# Mutating a minibinder against a Phytophthora gag domain protein

The target is a retrotransposon gag domain-containing protein from Phytophthora, or possibly one domain of it. Its binding site is mostly helical, with a short stretch of loop, and mixes nonpolar, polar and acidic side chains.

Target sequence: MPKPTTDASWEVEISEKTDRPIRWNGQNWEYYKKLMGLAVRKKDVELFKIMKGDTVFDENWSAAKKEWWEGQQLDFQEIIFSTVCTDMGQQLMELKDGSAMWKFLRDRYEGTANDQTRAMTKRQLYAQLEAARCKPNGNVE

The starting binder is a helical protein of 67 residues: DARQQALLRFFRQFFRYYLRKNGPGNVPDFVRRFYRNFARFLDGRAGPDLFQLMYQAAEEIIRERRQ

Predicted starting complex, target first:
Amino acid sequence: MPKPTTDASWEVEISEKTDRPIRWNGQNWEYYKKLMGLAVRKKDVELFKIMKGDTVFDENWSAAKKEWWEGQQLDFQEIIFSTVCTDMGQQLMELKDGSAMWKFLRDRYEGTANDQTRAMTKRQLYAQLEAARCKPNGNVE
Amino acid sequence: DARQQALLRFFRQFFRYYLRKNGPGNVPDFVRRFYRNFARFLDGRAGPDLFQLMYQAAEEIIRERRQ
Repeated sequence: MPKPTTDASWEVEISEKTDRPIRWNGQNWEYYKKLMGLAVRKKDVELFKIMKGDTVFDENWSAAKKEWWEGQQLDFQEIIFSTVCTDMGQQLMELKDGSAMWKFLRDRYEGTANDQTRAMTKRQLYAQLEAARCKPNGNVE
Repeated sequence: DARQQALLRFFRQFFRYYLRKNGPGNVPDFVRRFYRNFARFLDGRAGPDLFQLMYQAAEEIIRERRQ
């Protein structure tokens, strides 16, 4: 049964064991993307640079550097697969490496998720600002 | 079929990477954990034969490194 479109439908479930998203279903791309950035950076800052496109594969690299790149891609694949729902993983399974899988997700979700996430974020921010305005002067615990 | 081939390709790559970092380790445990984590992507076609195929692939990889 599909869930109604509410604020709760935009939540991304997070594993307490890994601090990674789990069973992500394509909703709220911007929040998922942020959580993935945190998870990837926590694993390896150099993999985060690969995720961002700051480091790109170079055919002229030494054999050792190419082997390092392969390991980075395998770590990225493992992270991505651990965070997505079954249907999404099936779509990603045939892609060559982690960078290709991430590009597929960005290409598919970036525009639509941005619009929906932007609207939700503004609503959430306004709610938080209204709550802060109503608080008395002093510490809140 | 194509997903199973892709999964076995990923298994071989990930197992080679694992061996490089950790040495031989506990191969049965690696295969069981990989199966648990990734076999779900095969539309419920992940049967006993897939587990055996992964084991055979691991044995082949170990044999290759000894040569």

All structures and binding effects here are computed, and none is measured. Each variant is built on the running best and compared with it. Mutated residues always belong to the binder, and the partners they contact belong to the target.

## F10W/F14D

On the binder's first helix, Phe10 rests against Leu74, Gln77 and Phe81, and Phe14 against Leu74 and Glu78. What does F10W/F14D do?

Predicted affinity falls sharply, and no reliable binding pose emerges. Aspartate probably suits neither the nonpolar Leu74 nor the like-charged Glu78, and tryptophan may be too bulky. The starting design remains the running best.

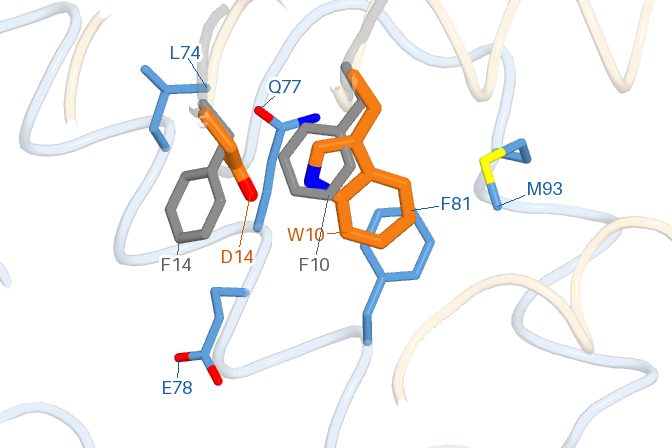
F10W/F14D is overlaid on the earlier pose near target Leu74, Glu78 and Phe81, with old side chains gray, new ones orange and target residues blue. Throughout, dashed lines are the polar contacts of just the one model drawn; the description keeps to bonds found in a majority of the models.

## Y17F/F38N

Tyr17 lies against Gly71, Leu74 and Asp75, hydrogen-bonding to the last, while Phe38 on the second helix touches Phe81. How does Y17F/F38N fare?

It is predicted to impair binding severely and is dropped. The pose is uncertain, but phenylalanine lacks the hydroxyl for bonding to Asp75, and asparagine is a poor nonpolar partner for Phe81. Either loss could matter.

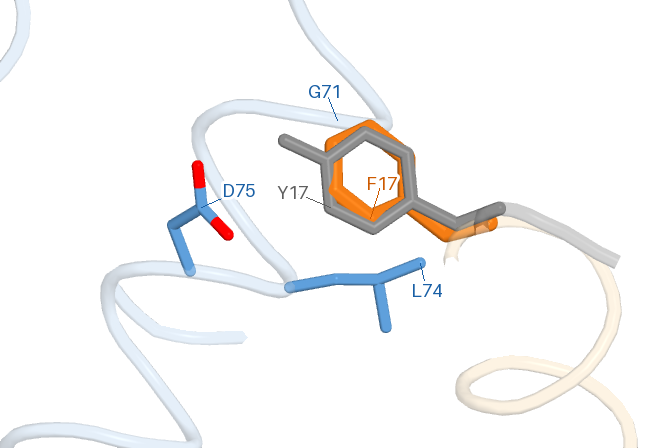
Y17F is shown with target Gly71, Leu74 and Asp75.

## R20K/D43W

Arg20 forms a salt bridge with Glu67, and Asp43, in a loop, hydrogen-bonds to Gln90. What follows from R20K/D43W?

Predicted affinity decreases, so the running best stands. Lys20 preserves the salt bridge, but Trp43 only grazes Gln90, and the binder's Ala6 loses touch with Glu94. The missing hydrogen bond is a plausible cause.

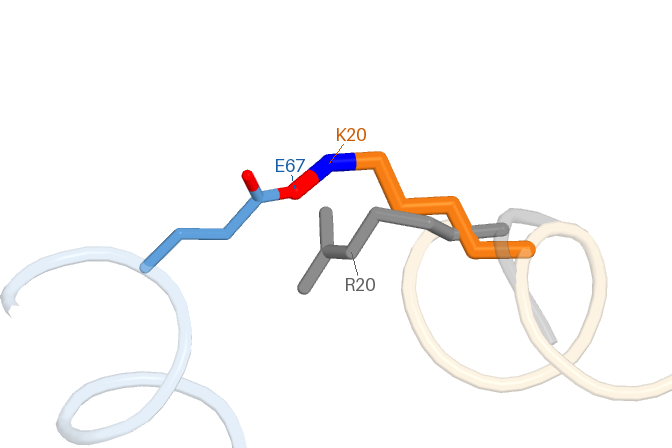
R20K is shown with target Glu67.

## A2R/F41Y

Ala2 just reaches Glu94, while Phe41 sits among Phe81, Thr86, Gly89 and Met93. What is the effect of A2R/F41Y?

The pair is computed to be strongly unfavorable and is discarded. No dependable pose is found. Arginine should suit an acidic neighbor, so suspicion falls on tyrosine, which brings a hydroxyl into a largely nonpolar patch.

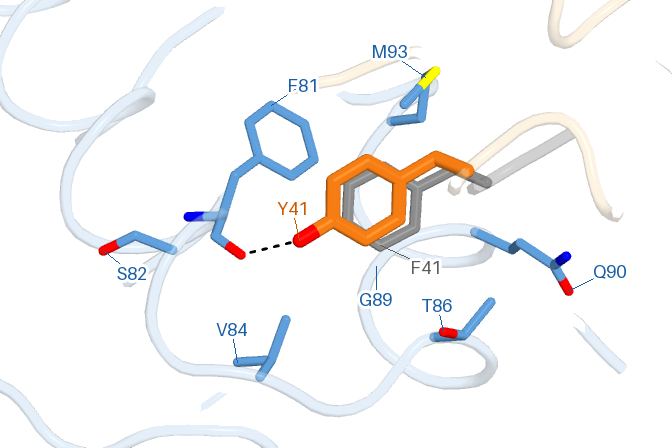
F41Y is shown among target Phe81, Thr86, Gly89 and Met93.

## A6N/F41M

Ala6 touches Met93 and Glu94, and Phe41 shares Met93 while covering Phe81, Thr86 and Gly89. How does binding respond to A6N/F41M?

Predicted affinity falls steeply, leaving the pose unresolved and the running best unchanged. Asparagine may be too polar beside Met93, and flexible methionine may fill the space less well than a flat ring.

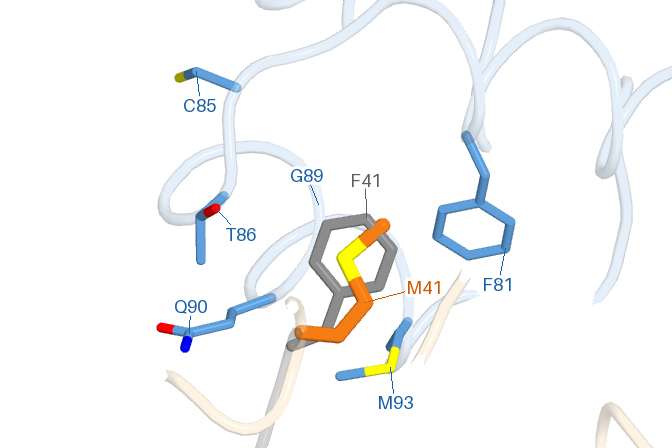
F41M is shown among target Phe81, Thr86, Gly89 and Met93.

## R40K/I62V

Arg40 hydrogen-bonds to the backbone of Phe81 and Val84. Ile62, on the third helix, has no lasting target contact. What comes of R40K/I62V?

Predicted affinity rises, and this variant becomes the running best. Lys40 gives up the backbone bonds and only brushes Thr86 and Gln90, while Val62 stays off the interface. These contacts do not explain the gain.

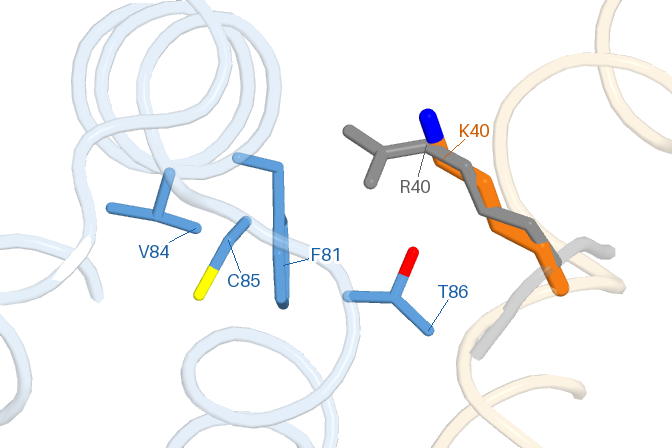
R40K is shown with target Phe81, Val84, Cys85 and Thr86.

## F10L/K40R

Phe10 spans Leu74, Gln77 and Phe81, while Lys40 skims Thr86 and Gln90. Where does F10L/K40R leave the design?

Predicted affinity is essentially unchanged, and the running best stays. Leu10 touches Phe81 and Met93 but not Leu74 or Gln77. Arg40 regains its backbone bonds and adds a hydrogen bond to Thr86. The binder's Phe41 gains a backbone hydrogen bond to Gln90, and its Ala6 loses Glu94. Gains and losses may cancel.

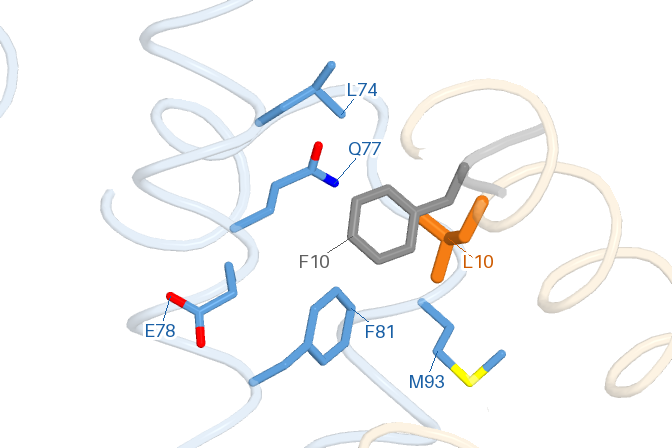
F10L is shown with target Leu74, Gln77, Phe81 and Met93.

## R20I/K40I

Arg20 pairs with the charge of Glu67, and Lys40 lightly touches Thr86 and Gln90. What happens with R20I/K40I?

It is expected to reduce affinity greatly and is set aside. Ile20 makes no sustained contact, and Ile40 just reaches Thr86. Losing the salt bridge is a likely cost, as is removing positive charge near an acidic surface.

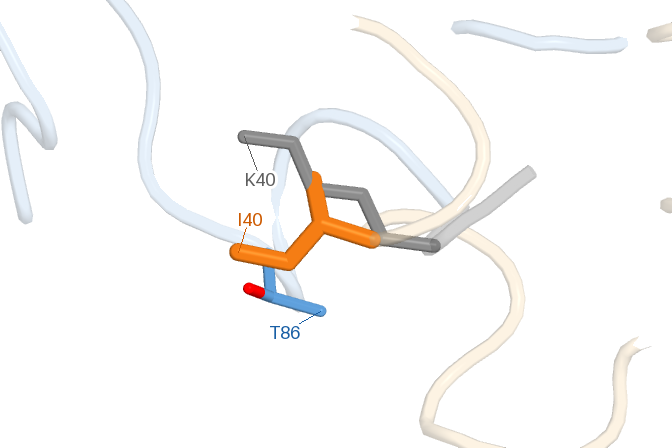
K40I is shown with target Thr86.

## A2H/F10L

Ala2 is at the edge of Glu94, and Phe10 contacts Leu74, Gln77 and Phe81. How does A2H/F10L compare?

Predicted affinity decreases, and neither mutation is kept. His2 hardly engages Glu94, and Leu10 again touches Phe81 and Met93. The binder's Phe41 gains the backbone bond to Gln90, but its Ala6, Leu7 and Gln13 lose Glu94, Met93 and Leu74, respectively. Leucine may hold this helix less well, a cost that Arg40 could have masked earlier.

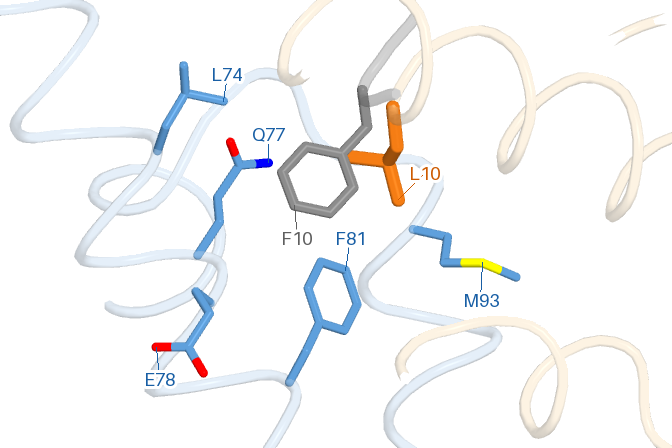
F10L is shown with target Leu74, Gln77, Phe81 and Met93.

## A6V/F41H

Ala6 meets Met93 and Glu94, and Phe41 occupies the patch from Phe81 to Met93. What does A6V/F41H bring?

A large fall in predicted affinity, with no trustworthy pose, rules it out. Histidine is aromatic but smaller and more polar than phenylalanine, and beta-branched valine is less comfortable in a helix than alanine. Both could contribute.

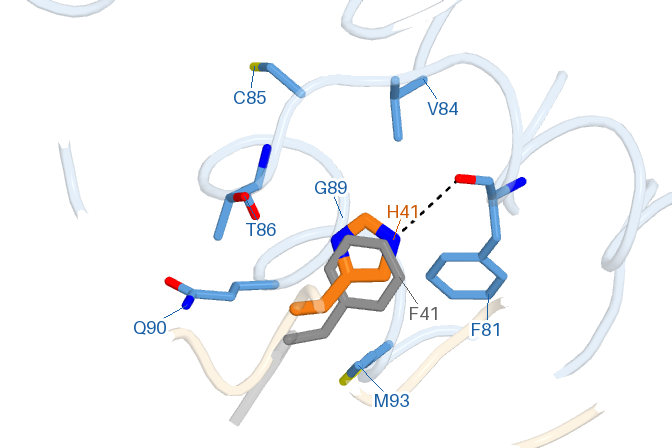
F41H is shown among target Phe81, Thr86, Gly89 and Met93.

## K40V/F41I

Lys40 grazes Thr86 and Gln90, next to where Phe41 contacts Phe81, Thr86, Gly89 and Met93. What is the result of K40V/F41I?

The variant is computed to be highly unfavorable and is not retained. Its pose is undetermined. Adjacent beta-branched residues may strain the helix, and isoleucine cannot reproduce a ring's broad face.

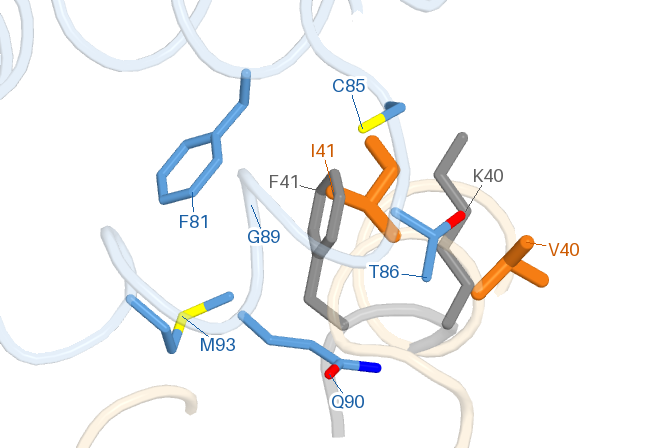
K40V/F41I is overlaid on the earlier pose near target Phe81, Thr86, Gly89 and Met93.

## F14V/F41Y

Phe14 leans on Leu74 and Glu78, and Phe41 on Phe81, Thr86, Gly89 and Met93. How does the design respond to F14V/F41Y?

Predicted affinity drops far below the running best, which stays in place. No convincing pose appears. Valine may be too short to cover Leu74, compounding any cost of the tyrosine hydroxyl.

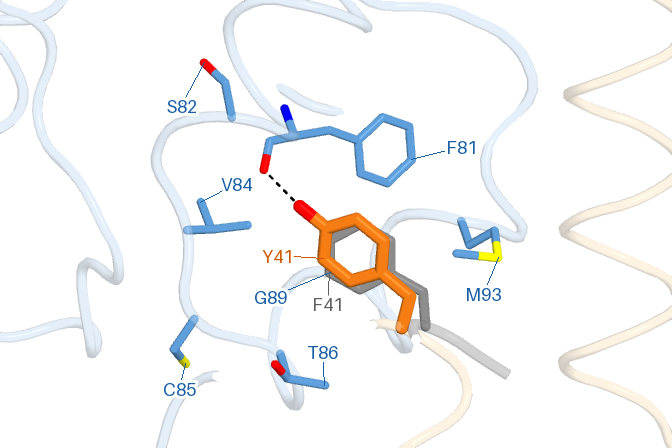
F41Y is shown with target Phe81, Val84, Thr86, Gly89 and Met93.

## R3Y/F41L

Arg3 lies along Gln90 and Glu94, while Phe41 touches Phe81, Thr86, Gly89 and Met93. What does R3Y/F41L do?

It is predicted to impair binding greatly and is dropped. Tyr3 retains only Gln90. Leu41 loses Thr86, though its backbone hydrogen-bonds to Gln90. The binder's Asp43 now touches Thr86, and its Ala6 loses Glu94. Leucine probably underfills the patch, and losing a positive charge near Glu94 may add to the cost.

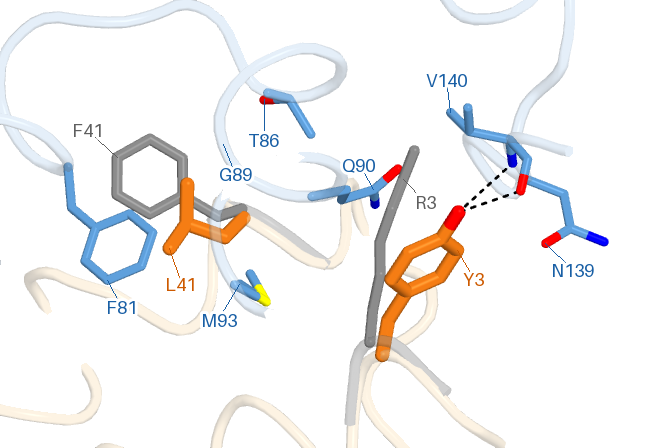
R3Y/F41L is shown near target Phe81, Thr86, Gln90 and Met93, with the old binder overlaid on the new pose.

## Y17H/F41Y

Tyr17 hydrogen-bonds to Asp75 and touches Gly71 and Leu74, while Phe41 covers the patch around Gly89. How does Y17H/F41Y fare?

Predicted affinity decreases sharply, so the running best holds. His17 keeps those contacts and adds a hydrogen bond to the Gly71 backbone. Tyr41 keeps its neighbors, touches Gln90 and hydrogen-bonds to the Phe81 backbone. The binder's Lys21 gains a salt bridge to Asp75, though its Ala6 loses Glu94. The contacts leave the decline unexplained; burying polar groups may cost more than their bonds repay.

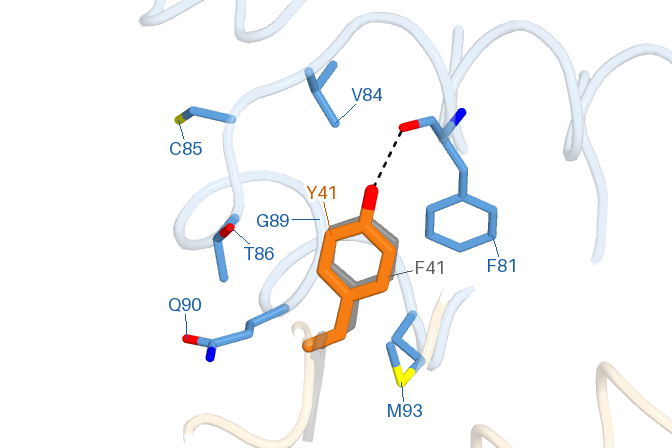
F41Y is shown with target Phe81, Thr86, Gly89, Gln90 and Met93.

## R3K/F41M

Arg3 contacts Gln90 and Glu94, and Phe41 sits against Phe81, Thr86, Gly89 and Met93. What follows from R3K/F41M?

The pair is expected to reduce affinity substantially and is discarded. Lys3 touches Gln90 and Met93. Met41, like leucine, misses Thr86 while its backbone bonds to Gln90. Again the binder's Lys21 pairs with Asp75 and its Ala6 loses Glu94. Since position 3 keeps its charge, the missing ring is the likelier cause.

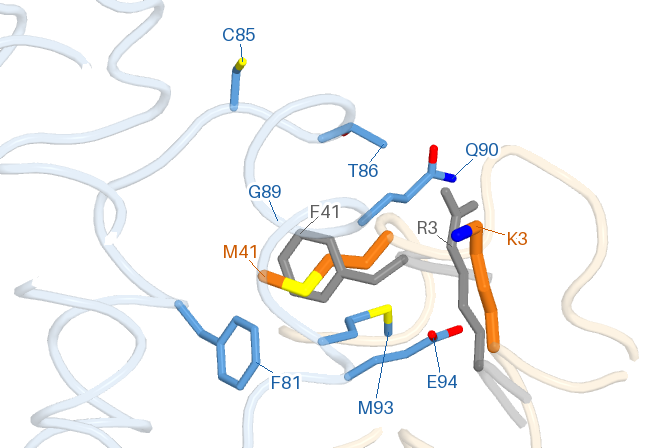
R3K/F41M is shown with target Phe81, Thr86, Gln90, Met93 and Glu94.

## A2R/A6L

Ala2 scarcely reaches Glu94, and Ala6 touches Met93 and Glu94. What is the effect of A2R/A6L?

Predicted affinity increases, making this the running best. Arg2 forms a salt bridge with Glu94, Leu6 keeps both of alanine's partners, and the backbone of the binder's Phe41 hydrogen-bonds to Gln90. Charge pairing and fuller nonpolar coverage of Met93 may both help. The result also points to tyrosine as the liability in A2R/F41Y.

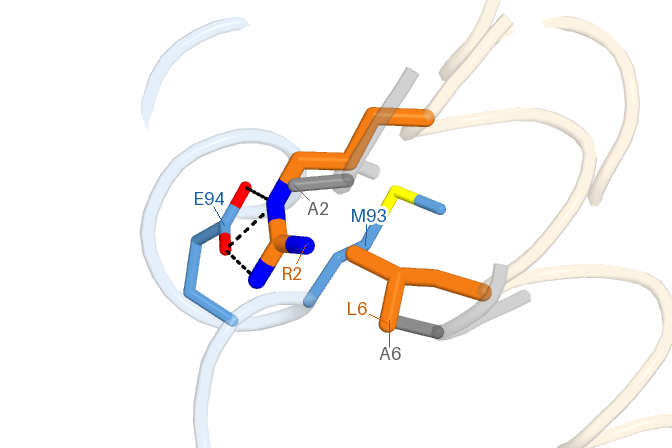
A2R/A6L is shown with target Met93 and Glu94.

## R2Y/D43P

Arg2 now forms a salt bridge with Glu94, while Asp43 only brushes Gln90. What happens with R2Y/D43P?

Predicted affinity falls heavily, and the variant is rejected. Tyr2 just grazes Glu94, and Pro43 has no stable contact. The binder's Arg3 loses Gln90 and its Leu6 loses Met93. The broken salt bridge may loosen this end of the helix, and proline may distort the loop.

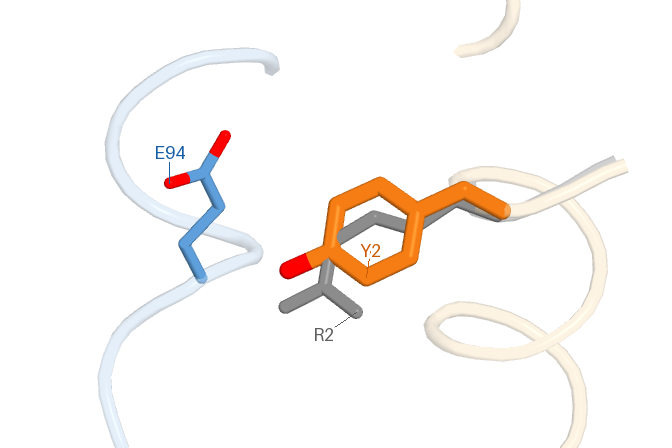
R2Y is shown with target Glu94.

## N37K/F38M

On the second helix, Asn37 has no persistent target contact, and Phe38 rests against Phe81. What comes of N37K/F38M?

It is computed to be favorable and becomes the running best. Lys37 forms a salt bridge with Glu78, while Met38 maintains the contact with Phe81. The added charge pair is a plausible source of the gain, though neither mutation is tested alone.

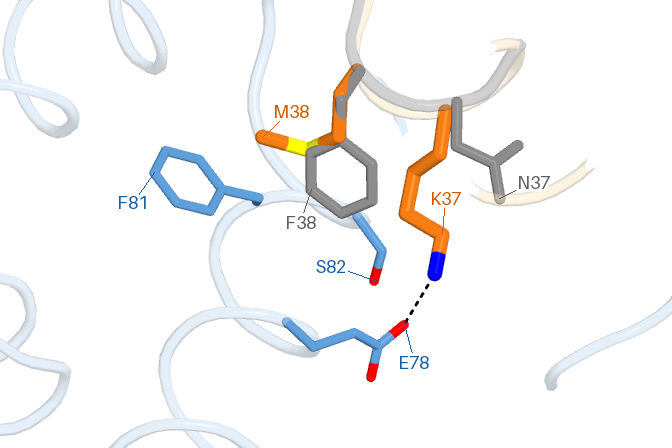
N37K/F38M is shown with target Glu78, Phe81 and Ser82.

## What this target wants from a binder

The best design overall carries A2R/A6L/N37K/F38M/R40K/I62V. Its modelled interface is confident, and its predicted affinity is far above that of the starting design.

Final sequence: DRRQQLLLRFFRQFFRYYLRKNGPGNVPDFVRRFYRKMAKFLDGRAGPDLFQLMYQAAEEIVRERRQ

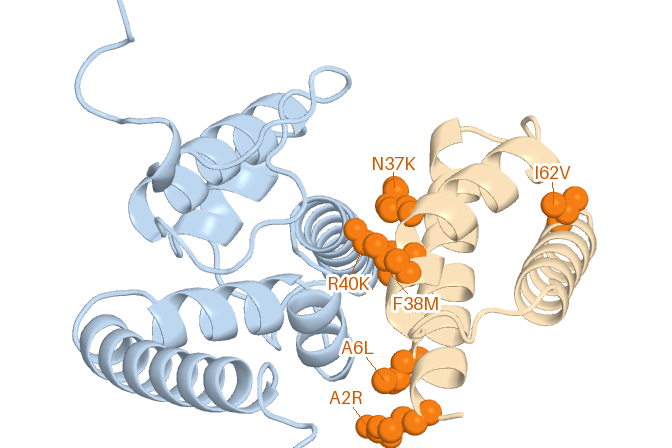
The final complex shows the target in pale blue and the binder in pale orange, with side chains that differ from the start as orange spheres.

The predictions favor a nonpolar center over the target's Leu74, Phe81 and Met93. The clearest preference is for the binder's Phe41: every variant placing tyrosine, histidine, methionine, leucine or isoleucine there loses much predicted affinity, although each also carries another mutation. The binder's Phe10 and Phe14 cover Leu74, its Leu6 and Leu7 meet Met93, and position 38 accommodates phenylalanine or methionine against Phe81.

Around that center, the predictions favor positive charges facing the target's acids: binder Arg2 with Glu94, Arg20 with Glu67 and Lys37 with Glu78. The binder's Tyr17 and Asp43 supply hydrogen bonds to Asp75 and Gln90, and position 40 accommodates lysine or arginine.

With the caution that all mutations come in pairs, the predictions argue against replacing Phe41, putting small or acidic residues at binder position 14, swapping the salt-bridging arginines for uncharged residues, or placing tryptophan or proline at binder position 43.